# Substitutions in a minibinder against bacterial ribonuclease P protein

The target was the protein component of bacterial ribonuclease P.

Target sequence: MPDALQARLTLGRDKRLLKRGEFARIKTEGRRLVRGCLVVNWMVCPDSAVSRLGAITSKAIGNAIKRSRARRLMREVFRHHQHEFTQPIELVLIARRSINEKDFQQVERTFLKLMSEAGVLAAREE

Starting binder sequence: MSEEEFREMVEELRKKSPLLAESLAAGKISEELARTIVAIYLKALKEGESEEEAMAAMEGEIAWHGAEVRMQKLENGEDEEDEEDLEEFQ

In silico complex, binder last:
């Protein structure tokens, strides 16, 4: 079971939003919430086998190293919690510049607050 | 809103948002986009959101626009790439 759990926590291509049409659908048909260093757009996709993530950064974040770090943080947070949603969702995370001043735990806390506000987290009462 | 009020709003937001300032300086904000982001900001405030939340909504829209342009360029095979590396991790 450890190998299966580890495989469930990876972010292969089937768990990434890669196409412009996929992003456009989420923007037009989905919902948006904002908090701190993150903007999130999402929609519930009950027919999907897995939840999927797209990450957006801009040059205002900084150089390529800073943008890559921002995307890594957003992907890691999603990877850790991807199985805690009530239904499969398609999620776009957008980093604001202030993410440069946040560690993983701070980004994670912000993410979980956003997902709780969106009403898409499964109960954590065990 | 009048044209003068619109220009004043854009200038005030530019002072508060590094993303908007950078995007304007790079020529990436069309008149149409500028009106859209101001409308998003003001709508958020009218709905009772904080200024920080309204700024985040505006910045989200700017970032979305940039991402759409980059994806369009990739689909067209154009040479410009701002954040098109697929391997962000080593």
């Amino acid at each position: 079971m450890p190998d299966a759990l580890q495989a469930r926590l990876t972010l292969g291509r089937d768990k990434r939003l890669l196409k412009r049409g996929e992003f456009a659908r989420i923007k037009t048909e989905g919902r948006r919430l904002v908090r701190g260093c993150l903007v999130v757009n999402w929609m519930v996709c009950p027919d999907s086998a897995v939840s999927r993530l797209g990450a957006i950064t801009s040059k205002a974040i900084g150089n390529a190293i800073k943008r890559s770090r921002a995307r890594r943080l957003m992907r890691e947070v999603f990877r850790h919690h991807q199985h805690e949603f009530t239904q499969p969702i398609e999620l776009v995370l957008i980093a604001r510049r202030s993410i440069n001043e946040k560690d993983f735990q701070q980004v994670e806390r912000t993410f979980l607050k956003l997902m709780s506000e969106a009403g898409v987290l499964a109960a954590r009462e065990e | 809103m009048s044209e003068e009020e619109f220009r004043e709003m854009v200038e005030e937001l530019r002072k508060k948002s590094p993303l908007l300032a950078e995007s304007l300086a790079a020529g990436k904000i069309s008149e149409e986009l500028a009106r859209t982001i101001v409308a998003i900001y003001l709508k958020a405030l009218k709905e009772g959101e904080s200024e920080e939340e309204a700024m985040a909504a505006m910045e989200g829209e700017i970032a979305w626009h940039g991402a759409e342009v980059r994806m369009q360029k990739l689909e067209n095979g154009e040479d410009e790439e701002d954040e098109e590396d697929l391997e962000e991790f080593q």

All structures and effects on binding were obtained by computation, and none was measured by experiment.

Round 1. The W64D variant was examined for binding, and the prediction was a large loss relative to the starting design. Trp64, on binder helix 4, had packed against target Phe23, Lys27, Asn41, Ile56, Val92 and Ile94 and formed a hydrogen bond to Asn41. With aspartate, the binder could not be placed reliably, probably because a small, charged side chain could not fill this largely hydrophobic pocket. Trp64 was retained.

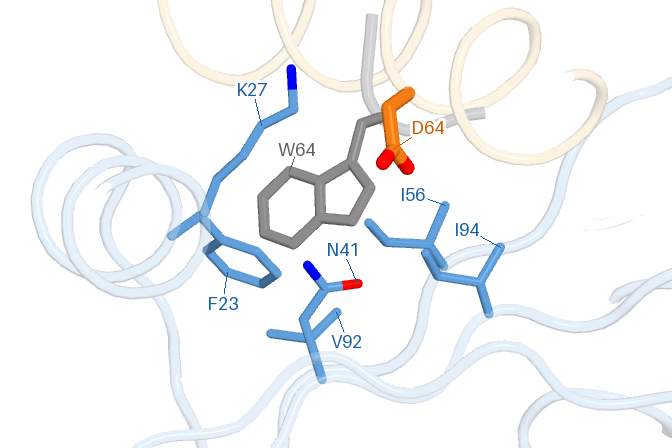
W64D laid onto the earlier pose, with the old side chain in gray, the new one in orange, and target Phe23, Lys27, Asn41, Ile56, Val92 and Ile94 in blue. Here and below, any dashes link polar atoms that lie close in one sampled model; the discussion ignores those that don't recur across predictions.

Round 2. According to the prediction, F89H made the binder about as good as before at holding the target. Neither residue made a stable target contact from this position in the binder's C-terminal loop, consistent with the neutral result. The substitution was not kept.

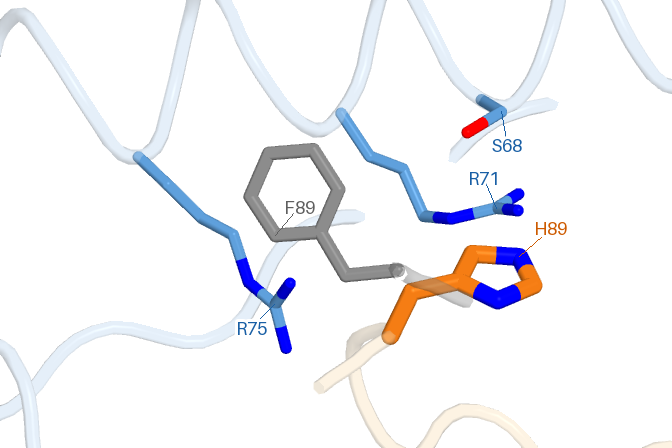
F89H with target Ser68, Arg71 and Arg75, the old binder laid onto the new pose.

Round 3. Predicted binding after E59G and M71F was much weaker. On binder helix 4, Glu59 had formed a salt bridge with target Arg96, and Met71 had rested against target Arg20 and Phe23. The variant gave no dependable binding pose. Glycine removed a charge and may have destabilized the helix, while a rigid ring may have fitted less well than methionine, but these effects could not be separated. Both substitutions were dropped.

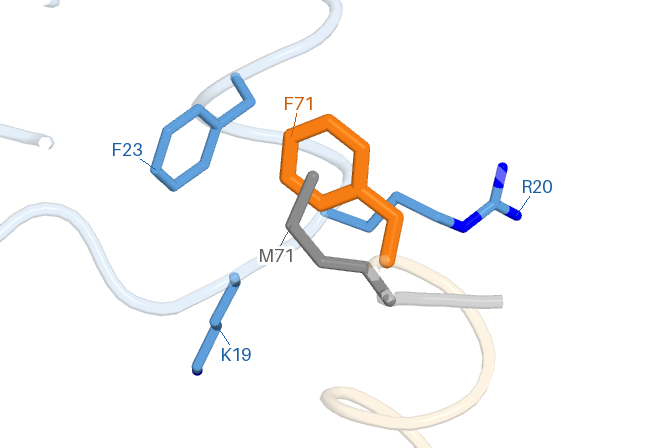
M71F laid onto the earlier pose, with target Lys19, Arg20 and Phe23.

Round 4. With A57L and E88D, interaction with the target was predicted to be favored. Binder Ala57 had only grazed Arg32 and Val34 on a target strand, whereas leucine packed against both, plausibly filling spare space. Binder Glu88 had paired with target Arg71, and the shorter aspartate paired with target Arg75 instead. A salt bridge also appeared between binder Glu68 and target Lys27. Neither substitution could be credited alone, and both were carried forward.

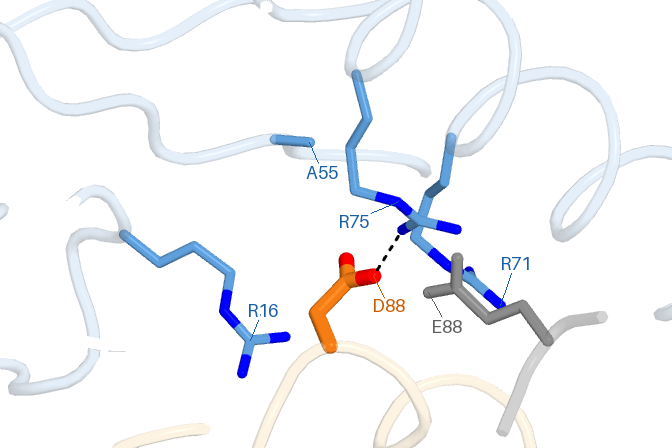
E88D with target Arg16, Ala55, Arg71 and Arg75, the old binder laid onto the new pose.

Round 5. M71A amounted to a downgrade in computed binding from the best design so far. Alanine lost the methionine's contacts with target Arg20 and Phe23, and neighboring binder Gln72 no longer lay against Arg20. Although binder Trp64 gained contact with target Ile26, position 71 appeared to need a longer side chain to reach the target helix. Met71 stayed.

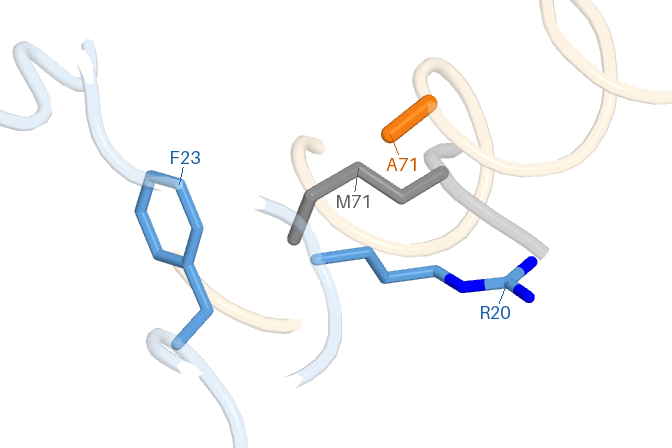
M71A beside target Arg20 and Phe23.

Round 6. When L57V and E61L were examined together, modelled binding fell far below that of the best design so far. Binder Val57 still contacted target Arg32 and Val34, but Leu61 replaced salt bridges to target Lys27 and Arg32 with packing against Lys27 alone. The bridge from binder Glu59 to target Arg96 was among the other contacts lost, though some new ones formed elsewhere. Lost charge pairing was a likely cause, but the smaller valine may also have contributed. Neither substitution was kept.

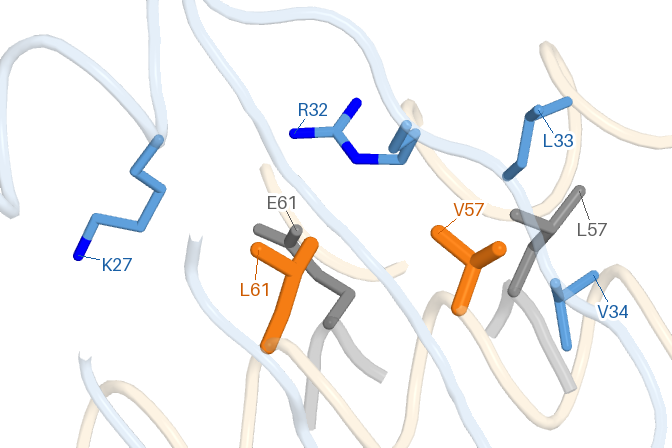
L57V and E61L with target Lys27, Arg32, Leu33 and Val34.

Round 7. The prediction indicated that K16Q made the binder better at holding the target. Position 16, on binder helix 1, had no persistent target contact before or after, so the contacts did not explain the gain. Removing a positive charge may have suited a target surface rich in arginine and lysine. K16Q was carried forward.

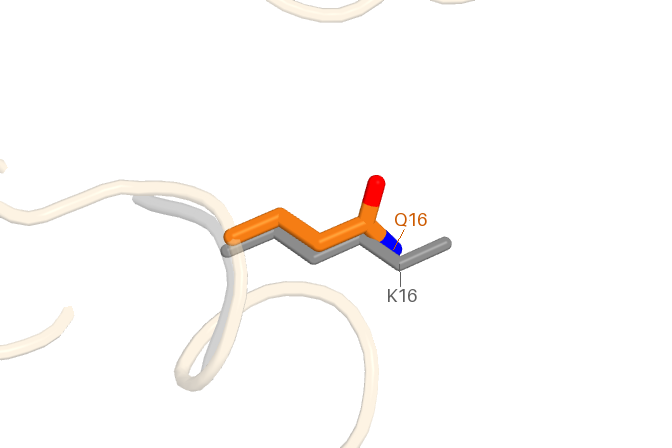
K16Q, with no target residue close enough to be drawn.

Round 8. Binding after F89D was computed to be weaker. In the best design so far, unlike the starting design, binder Phe89 lay against target Phe23. Aspartate made no lasting contact, which suggested that an added negative charge could not replace this aromatic packing. Phe89 was retained.

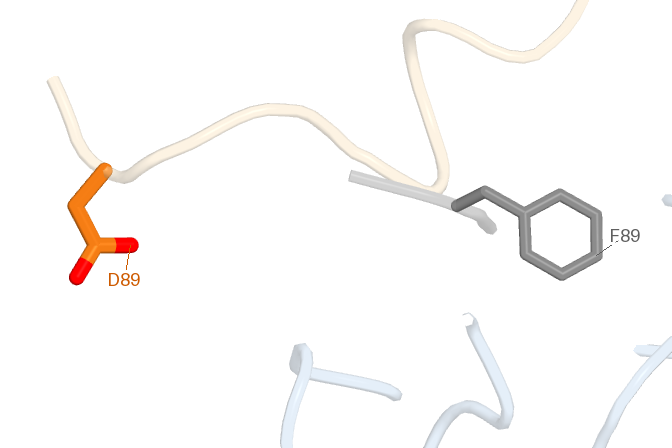
F89D, the old binder laid onto the new pose, with no target residue near enough to show.

Round 9. Under A56V, the modelled interaction was strongly disfavored. Like alanine, valine packed against target Val34 and Arg96, but the binder shifted. Binder Glu52 lost its salt bridge to Arg96, and binder Glu53 lost contact with Val34. The branched side chain was probably too bulky where helix 4 approached the target closely. Ala56 stayed.

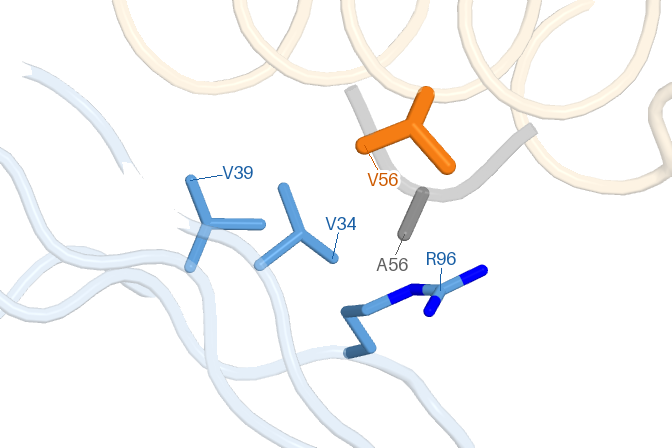
A56V with target Val34, Val39 and Arg96.

Round 10. E53Y could be regarded as roughly neutral for predicted binding. Glutamate and tyrosine both leaned on target Val34, suggesting that this contact required neither a negative charge nor a precise shape. The substitution was not adopted.

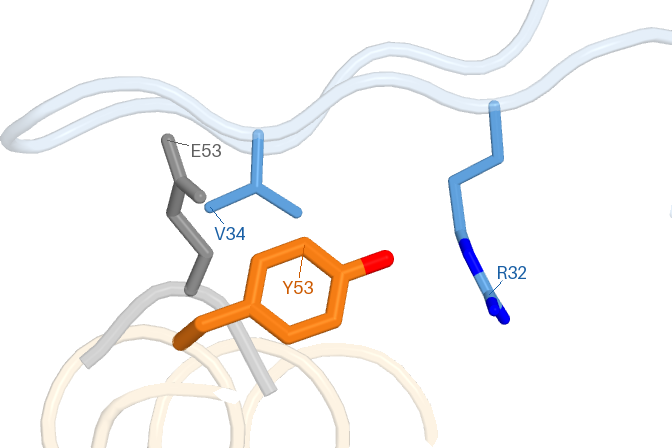
E53Y beside target Arg32 and Val34.

Round 11. Examination of E61Y gave a large predicted loss relative to the best design so far. Tyrosine packed against target Lys27 and Arg32 but could not reproduce the glutamate's salt bridges to them. Elsewhere, binder Ala56, Glu59 and Trp64 lost contact with target Val34, Arg96 and Ile94, respectively. Together with round 6, this suggested that position 61 needed negative charge more than packing surface. Glu61 was retained.

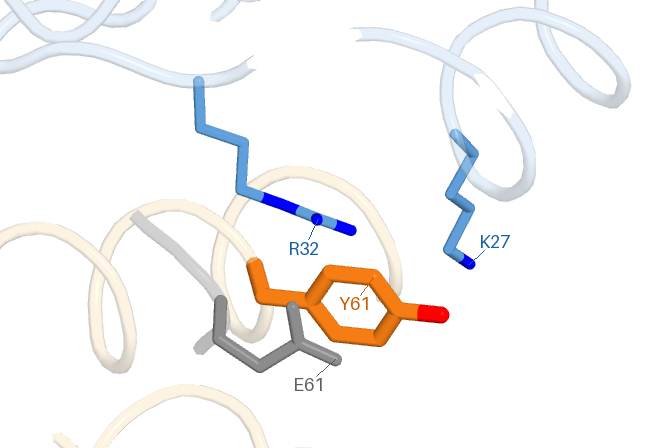
E61Y with target Lys27 and Arg32.

Round 12. According to the prediction, E68M made the binder far better at holding the target. In the best design so far, binder Glu68 no longer showed its salt bridge from round 4 and only brushed target Arg20. Methionine packed against target Arg20 and Ala24, its flexible, nonpolar chain probably suiting the alanine and the aliphatic part of the arginine. Binder Gln72 also gained a hydrogen bond to target Arg20, binder Glu84 a contact with target Ala64, and binder Asp85 a salt bridge to target Lys59. E68M was carried forward.

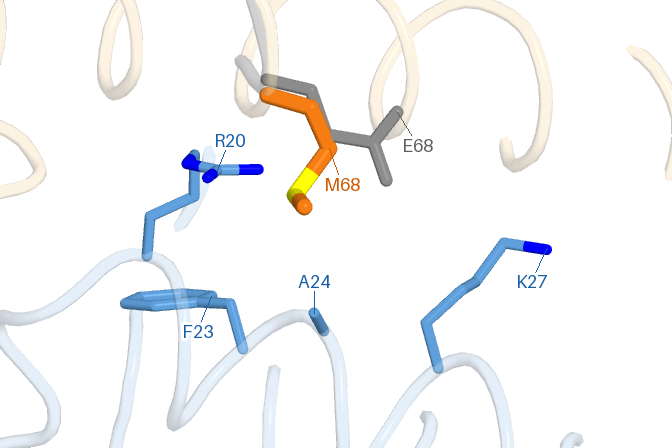
E68M with target Arg20, Phe23, Ala24 and Lys27.

Round 13. Binding after L19N and A56S was predicted to be much weaker. On binder helix 2, Asn19 lost the leucine's contact with target Ala60, and adjacent Pro18 parted from target Arg97. Binder Ser56 kept its packing against target Val34 and Arg96 and added a hydrogen bond to Arg96, but binder Glu75 and Asp85 lost salt bridges to target Arg20 and Lys59. Either polar replacement might have disturbed a nonpolar contact, and their shares remained unresolved. Both were discarded.

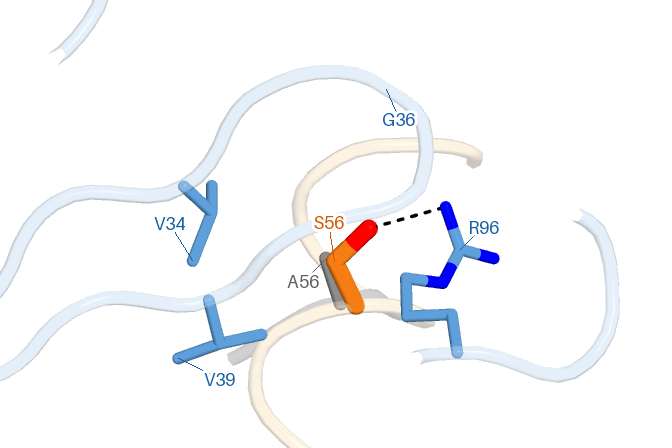
A56S with target Val34, Gly36, Val39 and Arg96.

Round 14. With M71E and E87Q, the computed interaction was strongly disfavored. Binder Glu71 still touched target Arg20 but no longer Phe23. Binder Gln87 lost the glutamate's packing against target Arg71 and its backbone hydrogen bond to target Arg75. Hydrogen bonds from binder Arg70 and Gln72 to the target also disappeared. The result was consistent with a need for nonpolar reach at binder position 71, as in round 5, although E87Q could also have contributed. Neither substitution was kept.

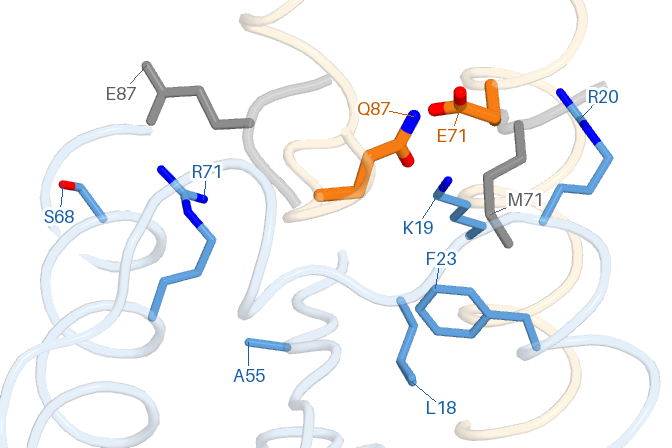
M71E and E87Q with target residues including Arg20, Phe23, Ser68 and Arg71.

Round 15. E59M represented a large downgrade to predicted binding. Methionine gave up the salt bridge to target Arg96 and found no stable contact in its place. The pose shifted, and binder Pro18, Asp82 and Asp85 lost contacts with target Arg97, Arg67 and Lys59, respectively. The charge pair therefore seemed to help position the whole binder, in keeping with round 3. Glu59 stayed.

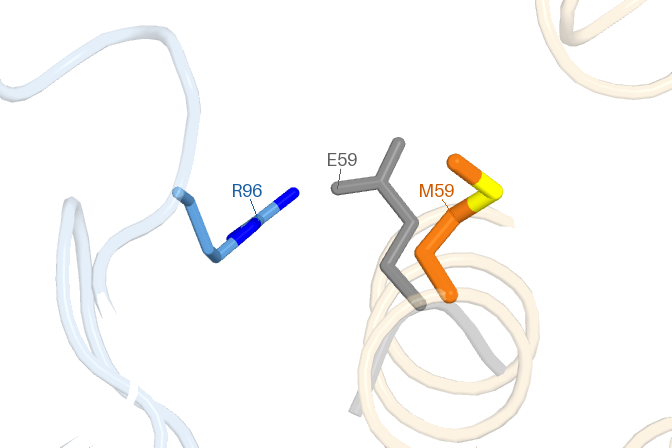
E59M beside target Arg96.

Round 16. The S23T variant was examined, and its predicted binding was about level with that of the best design so far. Neither serine nor the chemically similar threonine engaged the target consistently from this site on binder helix 2. The substitution was not kept.

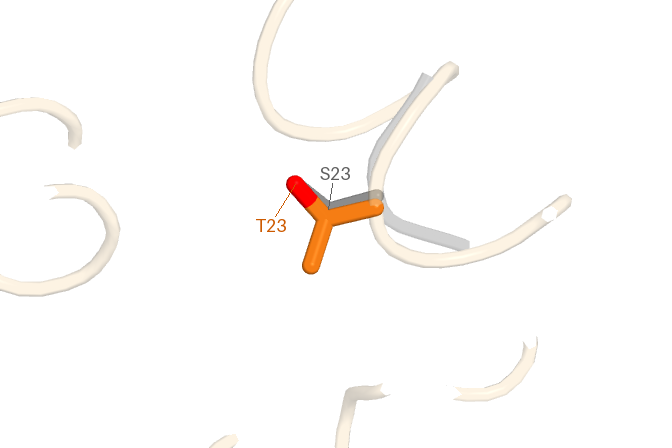
S23T, with no target residue close enough to be drawn.

The best design overall came from round 12 and carried K16Q, A57L, E68M and E88D. Its interface was modelled with confidence, and its predicted binding was far better than that of the starting design.

Final binder sequence: MSEEEFREMVEELRKQSPLLAESLAAGKISEELARTIVAIYLKALKEGESEEEAMALMEGEIAWHGAMVRMQKLENGEDEEDEEDLEDFQ

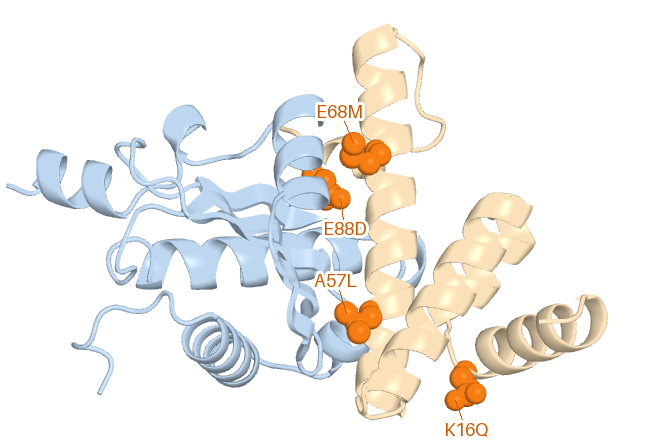
The final complex, with the target in pale blue, the binder in pale orange and the side chains that differ from the start as orange spheres.

The predictions favored a binder helix with a hydrophobic contact face flanked by acidic residues. On helix 4, this meant the large aromatic Trp64 in the pocket around target Phe23, Ile56, Val92 and Ile94, and long, flexible, nonpolar side chains at positions 68 and 71 against target Arg20, Phe23 and Ala24. Near target Val34, a small alanine suited binder position 56, while Leu57 was supported only as part of a pair of substitutions. Glutamates were favored at binder position 59, facing target Arg96, and at position 61, facing target Lys27 and Arg32.

Outside that helix, binder Pro18, Leu19 and Phe89 supplied packing, and the acidic C-terminal segment met target Lys59, Arg67 and Arg71, although its partners varied between models. Glutamine was preferred to lysine at binder position 16 despite the lack of a stable contact. The predictions argued against adding branched bulk at binder position 56, shortening Met71 to alanine, replacing the contacting aromatic residues with aspartate, and exchanging the salt bridges at positions 59 and 61 for uncharged side chains.